Design review: a minibinder for the IrrE N-terminal-like domain-containing protein

The target is the IrrE N-terminal-like domain-containing protein, in the form shown here.

Target sequence: MSEDALEYIALQWASRIRDRPLPDGLEGVYDVERNEIILSDRLSSIQRRCVLAHEISHAKHHDVGCKADAYTEQRADAEAARMLISQADYITAEILYGNDECAIARELNVMPWIIQAYKNWLHDSVAL

Starting binder sequence: MNVDLSPDGQRVLDELLEYYEGDEEALSEALGKVKDTIEARGIRSSELDARFQKIYIIARKPH

Predicted structure:
Amino acid sequence: MSEDALEYIALQWASRIRDRPLPDGLEGVYDVERNEIILSDRLSSIQRRCVLAHEISHAKHHDVGCKADAYTEQRADAEAARMLISQADYITAEILYGNDECAIARELNVMPWIIQAYKNWLHDSVAL
Amino acid sequence: MNVDLSPDGQRVLDELLEYYEGDEEALSEALGKVKDTIEARGIRSSELDARFQKIYIIARKPH
């Protein structure tokens, strides 16, 4: 999914997206009070795409950032991965590079943690 | 489905095949996009072509 399409989706759920300095280690936040997505201004373009997709999940669910738990964060990671990775693209990347997770992430133009989240989602969706 | 994919890749393929079950034309188009993307990379080998054809044959296999 292109960055333009992601920003269009983000603005369906959040009032605006702001790029601002954030404390070290903080890549993005969803401000539920203002209904805003705030992204670190130090992100690479690949990082920004992945973090934006993660924050879209928080905006969609109206998550309170200071009270987020492991489930809510895992859900945000899984939803980001599903926005960024299509089934056809994943199969294509695996045909090209095998199960080399870093190579797949480079092919799909995502951070490796997105591939991890996608795989976790695949495994959890079987556990019904 | 017996293709040279990891268990995760095989699961994604199985879900794609199930999604298009009963619609061979839509499935052929979806798999064609996979082939087109691989060819657009300029990476061709007999192994890659064989893996794609194996997937394509399995997808079209009658019960």

Structures and outcomes alike are computed by a structure prediction model, and none has been confirmed by experiment.

1. The first candidate carries two substitutions into the template, the best design so far: p.Leu5Tyr and p.Arg11Glu. Binder Leu5 sits in the loop before helix 1 and packs against target Glu94. Binder Arg11, on helix 1, hydrogen-bonds to the backbone of target Leu122 and packs on target Leu122 and Val126. Applied to the template, the pair is predicted to disfavor binding, so the template stands. The modelled complex is too uncertain to read new contacts. Reversing the charge at position 11 probably costs the bond at Leu122, but the two effects cannot be separated.

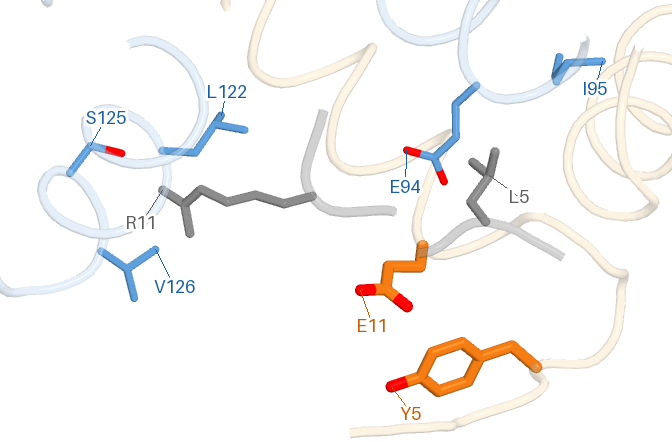
Close-up of p.Leu5Tyr and p.Arg11Glu laid onto the earlier design's pose, old side chains gray, new ones orange, and target residues, including Glu94, Leu122 and Val126, blue. Each close-up shows one of several predicted models, with close polar atoms joined by dashes; the text follows the consensus of the predictions, so the two can differ.

2. This candidate combines p.Asp8Glu and p.Val12Ile, both on helix 1. Binder Asp8 packs on target Lys119 and His123 and hydrogen-bonds to His123. Binder Val12 packs on target Gln87, Tyr90, Ile91 and Leu122. Each substitution keeps the character of the old side chain and makes it slightly larger. The model says the pair weakens the interface with the target, and the template is unchanged. No reliable new contacts emerge. Extra bulk may fit poorly here, though the prediction does not show at which position.

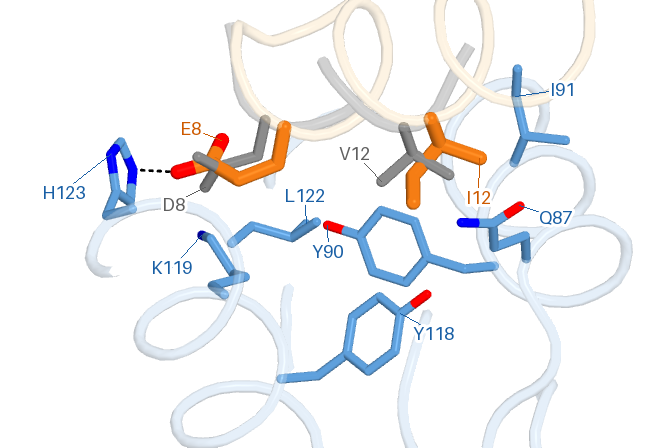
Close-up of p.Asp8Glu and p.Val12Ile, with target residues including Gln87, Tyr90, Lys119, Leu122 and His123.

3. Here p.Asp8Ser joins p.Ile43Leu. Binder Asp8 is the acidic helix 1 residue that meets target Lys119 and His123. Binder Ile43, in the loop after helix 2, only grazes target Leu96 and Tyr97. Serine is polar but uncharged, while leucine is close to isoleucine in size and greasiness. The computed result renders the binder less sticky toward the target, and the template stays. The new contacts cannot be trusted. Losing a negative charge beside Lys119 is a plausible cause, but the change at position 43 came with it.

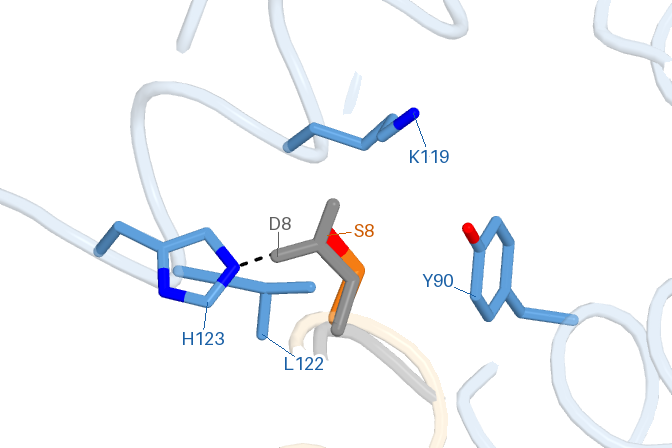
Close-up of p.Asp8Ser, with target residues Tyr90, Lys119, Leu122 and His123.

4. A single substitution, p.Gly9Lys, falls near the start of helix 1. Binder Gly9 has no side chain to offer; its contact is a hydrogen bond from its own backbone to target Glu94. Lysine brings a long, positively charged side chain close to that acid. Applied to the template, p.Gly9Lys is predicted to disfavor binding, and glycine is kept. The model does not settle on a dependable arrangement, so the contacts do not explain the loss. Opposite charge near Glu94 is evidently not enough by itself in this prediction.

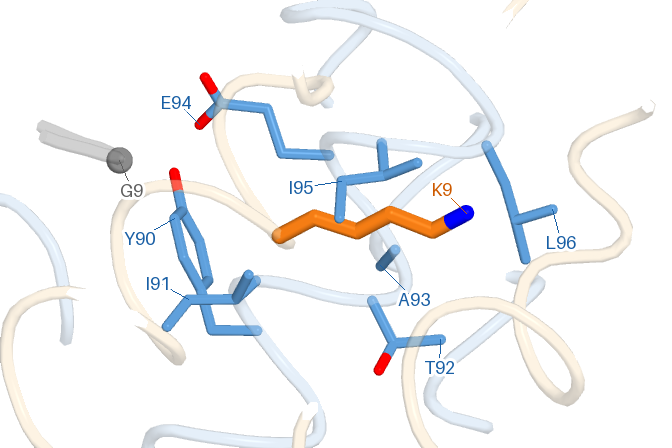
Close-up of p.Gly9Lys laid onto the earlier design's pose, with target residues including Tyr90, Ile91, Glu94 and Ile95.

5. The next candidate returns to the loop with p.Leu5His alone. Binder Leu5 still packs against target Glu94 in the template. Histidine is more polar than leucine and can carry a positive charge, which might suit an acidic neighbor. The model says p.Leu5His weakens the interface with the target, so Leu5 remains. Again, no firm contacts can be assigned to the new residue. Histidine's greater polarity may be a poor trade for leucine's nonpolar surface.

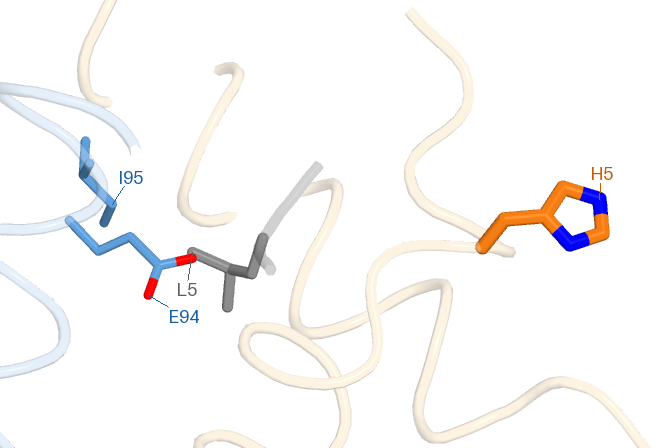
Close-up of p.Leu5His laid onto the earlier design's pose, with target residues Glu94 and Ile95.

6. This candidate pairs p.Leu5Met with p.Arg41Ala. Methionine keeps a nonpolar side chain at position 5, beside target Glu94. Binder Arg41, on helix 2, forms a salt bridge with target Glu107; alanine has neither the charge nor the length to replace it. The computed result renders the binder less sticky toward the target, and neither substitution is carried forward. The predicted pose is too unsure to list contacts. Loss of the salt bridge is the likelier cause, but the pairing leaves methionine's share unknown.

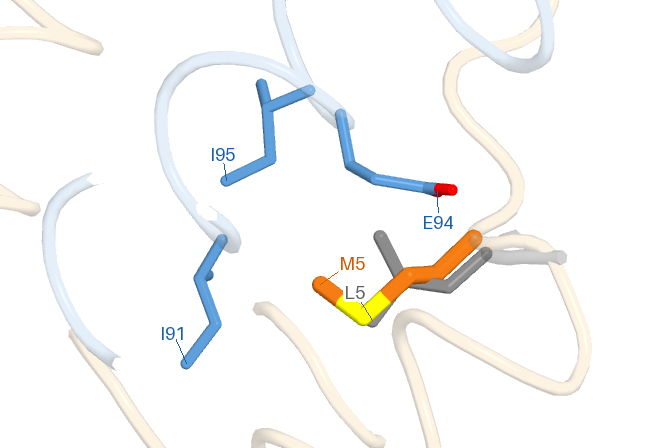
Close-up of p.Leu5Met, with target residues Ile91, Glu94 and Ile95.

7. Position 9 is changed again, now by p.Gly9Leu alone. The template still has glycine there, with its backbone hydrogen bond to target Glu94. Leucine adds a nonpolar side chain of moderate size. Applied to the template, p.Gly9Leu is predicted to favor binding by a large margin, and it becomes part of the new template. Binder Leu9 packs on target Ile91 and Glu94. Elsewhere, binder Leu16 gains target Gln87, Ile43 gains Tyr97 and Phe52 gains Ile95. Leu5 and Ser6 give up contacts with Glu94, and Asp8 no longer packs on His123. Nonpolar contact with Ile91 probably outweighs these losses.

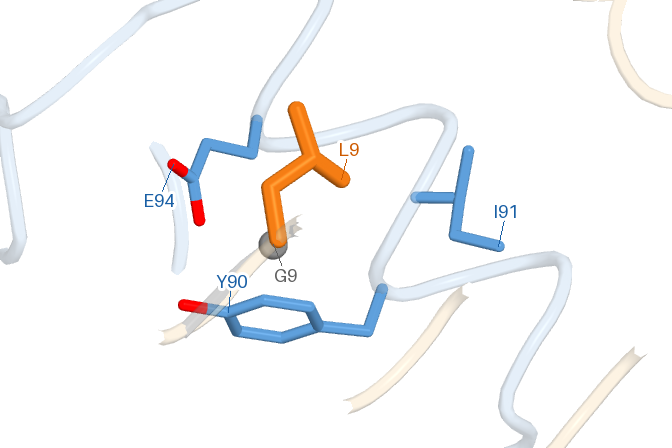
Close-up of p.Gly9Leu, with target residues Tyr90, Ile91 and Glu94.

8. Two substitutions go into the Leu9 template: p.Val12Ala and p.Tyr56Met. Binder Val12, on helix 1, now packs on target Gln87, Tyr90, Ile91, Tyr118 and Leu122. Binder Tyr56, on helix 3, has no steady contact with the target. The model says the pair strengthens the interface with the target, and both are carried forward. Binder Ala12 keeps Tyr90, Ile91 and Leu122, while Met56 still makes no steady contact. Nearby, Asp8 gains Tyr90, Leu13 gains Ile91 and Glu15 gains Gln87. The smaller alanine may leave room for these neighbors, but Met56's part is unresolved.

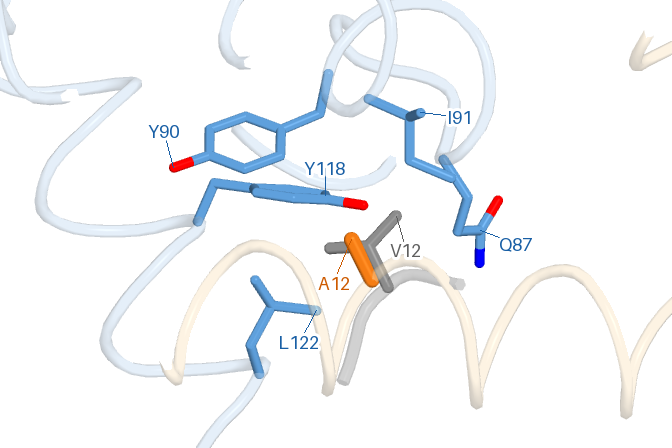
Close-up of p.Val12Ala, with target residues Gln87, Tyr90, Ile91, Tyr118 and Leu122.

9. The next candidate changes two helix 1 positions, p.Leu9Tyr and p.Ala12Asp. Binder Leu9 packs on target Ile91 and Glu94; binder Ala12 packs on target Tyr90, Ile91 and Leu122. Tyrosine is larger and aromatic, with a polar hydroxyl, and aspartate brings a negative charge. The computed result renders the binder far less sticky toward the target, and the template keeps Leu9 and Ala12. No trustworthy contacts remain to compare. A charge set among largely nonpolar neighbors at position 12 is a likely problem, though tyrosine may contribute.

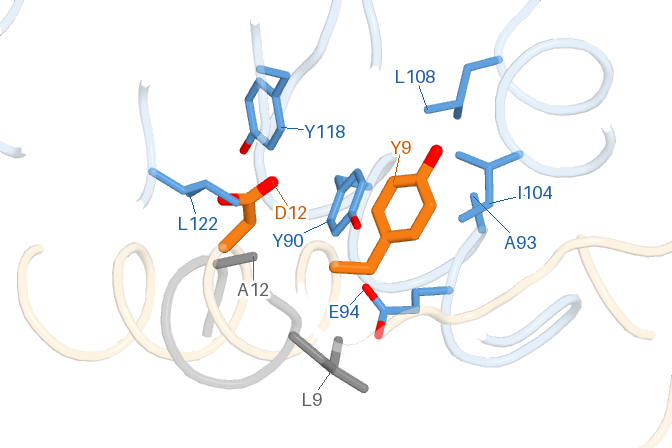
Close-up of p.Leu9Tyr and p.Ala12Asp laid onto the earlier design's pose, with target residues including Tyr90, Glu94, Tyr118 and Leu122.

10. On helix 3, p.Phe52Leu is tried alone. Binder Phe52 packs on target Ile95. Leucine is also nonpolar, but it is smaller and lacks the aromatic ring. Applied to the template, p.Phe52Leu is predicted to be binding-neutral, and phenylalanine stays. Leu52 makes only slight contact with Ile95. Either nonpolar side chain seems acceptable here, which suggests that the ring adds little to predicted binding.

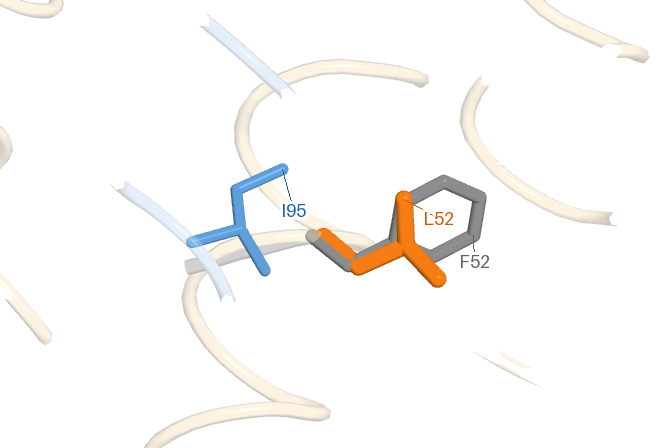
Close-up of p.Phe52Leu, with target residue Ile95.

11. Now p.Arg41Leu is tested alone on helix 2. Binder Arg41 packs on target Leu96 and Glu107 and forms a salt bridge with Glu107. Leucine could keep a nonpolar contact but not the charge. The model says p.Arg41Leu greatly weakens the interface with the target, and Arg41 is retained. Leu41 still packs on Leu96. Binder Leu9 gains target Ile95, Glu15 exchanges Gln87 for Leu122, and Tyr19 gains Gln87, while Ser6 loses its hydrogen bond to Glu94 and Asp8 loses Tyr90. The missing salt bridge is the most likely reason.

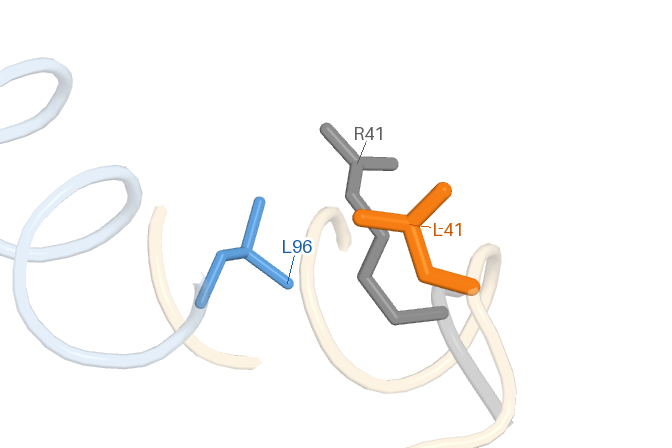
Close-up of p.Arg41Leu, with the old binder laid onto the new pose and target residue Leu96.

12. This candidate joins p.Glu15Asp on helix 1 with p.Ile55Val on helix 3. Binder Glu15 packs on target Gln87 and Trp121; binder Ile55 packs on target Ile95. Both new side chains are slightly shorter and keep the old chemical character. The computed result renders the binder stickier toward the target, and both substitutions enter the template. Asp15 hydrogen-bonds to Gln87 and packs on Trp121 and Leu122; Val55 still packs on Ile95. Binder Val34 gains Ile91, while Ser6, Asp8 and Ala12 each lose a contact. The new polar contact at Gln87 may help, but the pair is not separated.

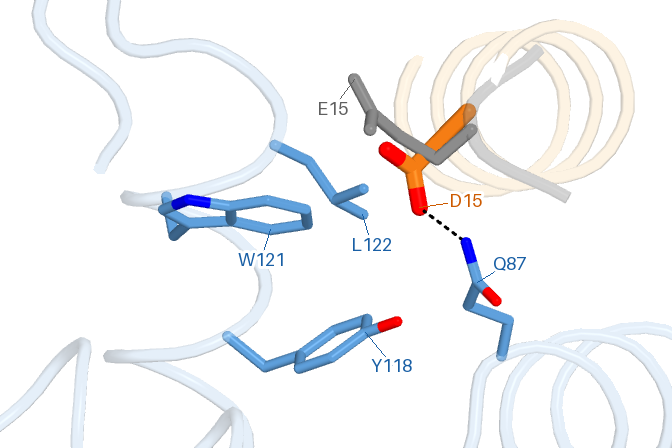
Close-up of p.Glu15Asp, with target residues Gln87, Tyr118, Trp121 and Leu122.

13. Two earlier positions are changed together, p.Leu9Lys and p.Arg41Asn. Binder Leu9 packs on target Ile91 and Glu94. Binder Arg41 packs on target Leu96 and holds the salt bridge with Glu107. Lysine adds charge at position 9, while asparagine removes it at position 41. Applied to the template, the pair is predicted to disfavor binding strongly, and both old residues stay. The modelled interface is not settled enough to read. Losing the Glu107 salt bridge probably matters, with an unknown share from lysine.

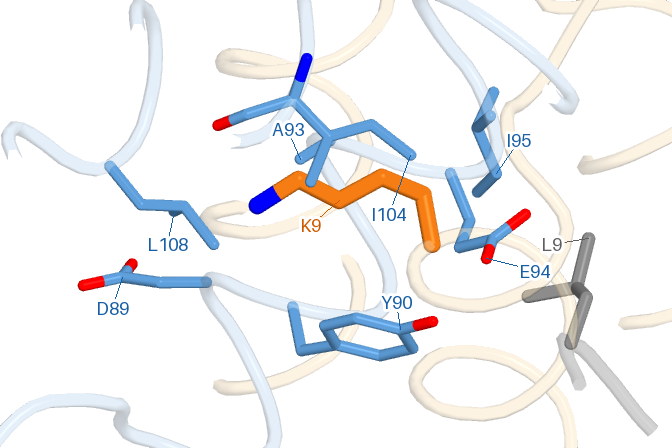
Close-up of p.Leu9Lys laid onto the earlier design's pose, with target residues including Tyr90, Glu94 and Ile95.

14. This candidate has p.Leu16Trp on helix 1 and p.Leu48Ile on helix 3. Binder Leu16 packs on target Gln87 and Ile91; binder Leu48 packs on target Ile95 and Leu96. Tryptophan is much larger, whereas isoleucine closely matches leucine. The model says the pair weakens the interface with the target, so neither is kept. Trp16 retains both contacts and adds Ala88, and Ile48 keeps its own. Yet binder Asp15 loses its hydrogen bond to Gln87 and its packing on Trp121. Tryptophan's bulk may disturb that neighbor.

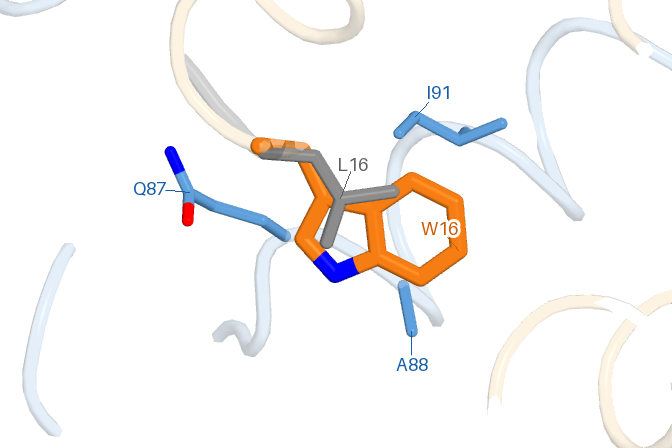
Close-up of p.Leu16Trp, with target residues Gln87, Ala88 and Ile91.

15. Here p.Leu13Lys on helix 1 is combined with p.Arg51Lys on helix 3. Binder Leu13 makes only light contact with target Ile91. Binder Arg51 packs on target Ile95 and hydrogen-bonds to its backbone. Lysine preserves the positive charge at 51 but introduces one at 13. The computed result renders the binder less sticky toward the target, and the template is unchanged. Both lysines reproduce the old contacts, and although Phe52 loses Ile95, Ser6 and Leu9 each gain a contact. The contacts give no clear reason for the decline.

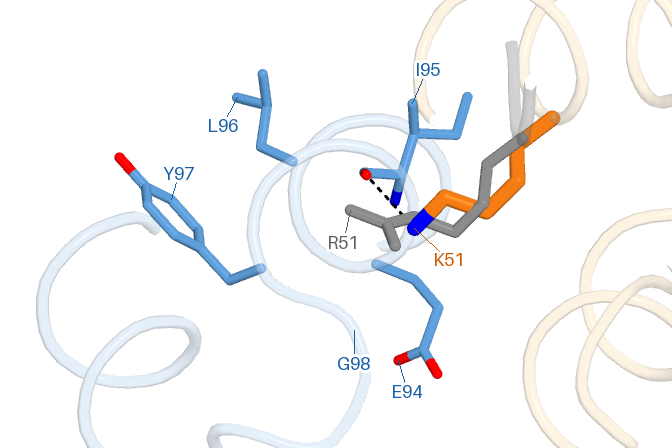
Close-up of p.Arg51Lys, with target residues including Glu94, Ile95 and Leu96.

16. Two helix 2 substitutions follow, p.Ile38Phe and p.Arg41Lys. Binder Ile38 packs on target Ile95; binder Arg41 packs on target Leu96 and salt-bridges to Glu107. Phenylalanine stays nonpolar but is larger, and lysine stays positively charged. Applied to the template, the pair is predicted to be binding-neutral, and the template is kept. Phe38 reaches Leu96 as well as Ile95, and Lys41 maintains both old contacts. Keeping a positive charge opposite Glu107 probably explains much of the tolerance.

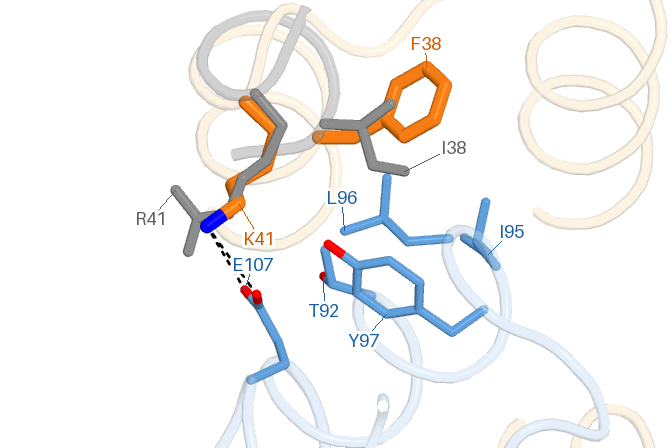
Close-up of p.Ile38Phe and p.Arg41Lys, with target residues including Ile95, Leu96 and Glu107.

17. The next candidate pairs p.Ala12Gly on helix 1 with p.Arg51Thr on helix 3. Binder Ala12 packs on target Tyr90 and Leu122; binder Arg51 packs on target Ile95 and hydrogen-bonds to its backbone. Both substitutions shorten the side chain, and threonine also removes a charge. The model says the pair leaves the interface with the target intact, but the template is not replaced. Gly12 makes only light contact, and Thr51 has no steady one. Binder Arg11 shifts its hydrogen bond from the backbone of Leu122 to that of Val126 and packs on Leu128. Such new contacts may offset the losses.

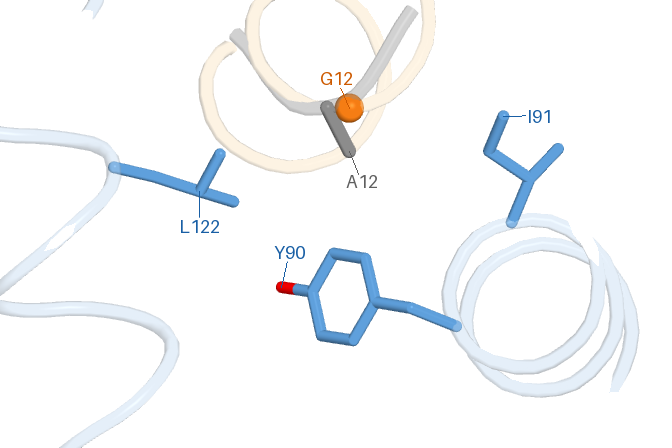
Close-up of p.Ala12Gly, with target residues Tyr90, Ile91 and Leu122.

The overall best is the template set by candidate 12, with Leu9, Ala12, Asp15, Val55 and Met56 in place of the starting residues. It is predicted to bind far better than the starting design.

Final binder sequence: MNVDLSPDLQRALDDLLEYYEGDEEALSEALGKVKDTIEARGIRSSELDARFQKVMIIARKPH

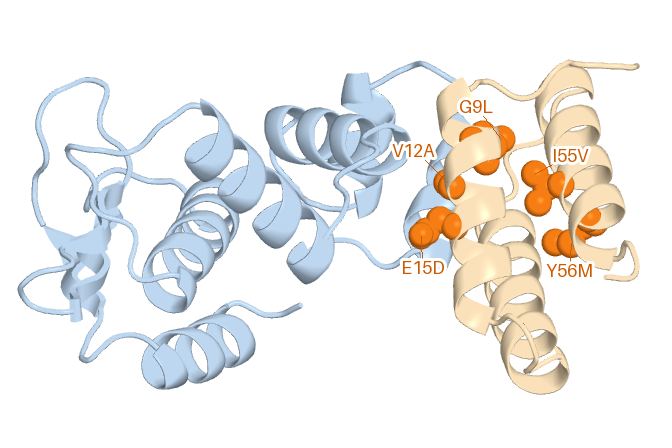
The whole final complex, target pale blue and binder pale orange, with side chains that differ from the start as orange spheres.

For this target, the predictions favor a binder whose helix 1 carries a nonpolar, medium-sized residue at position 9, facing target Ile91 and Glu94. Leucine is the clear choice; lysine does poorly alone, and tyrosine fared badly only in company. Position 12 seems to want a small side chain among Tyr90, Ile91 and Leu122: alanine leads, glycine looks tolerable, and aspartate is best avoided, although every test there was paired.

At position 41, keep a positive charge for target Glu107. Arginine serves well, lysine appears adequate, and leucine alone is costly. Asp8, near Lys119 and His123, and Asp15, near Gln87, are worth keeping, with less certainty because their tests were combined with others. Arg11 also merits caution for the same reason.

Around target Ile95, nonpolar residues at positions 38, 48, 52 and 55 suit the surface, and modest changes in their size may be tolerated. Avoid tryptophan at position 16 unless it can be tested alone. Leu5 is best left as it is, even though its contact with Glu94 is not essential to the final design. Arg51 looks less critical than its contacts suggest, but that too rests on paired substitutions.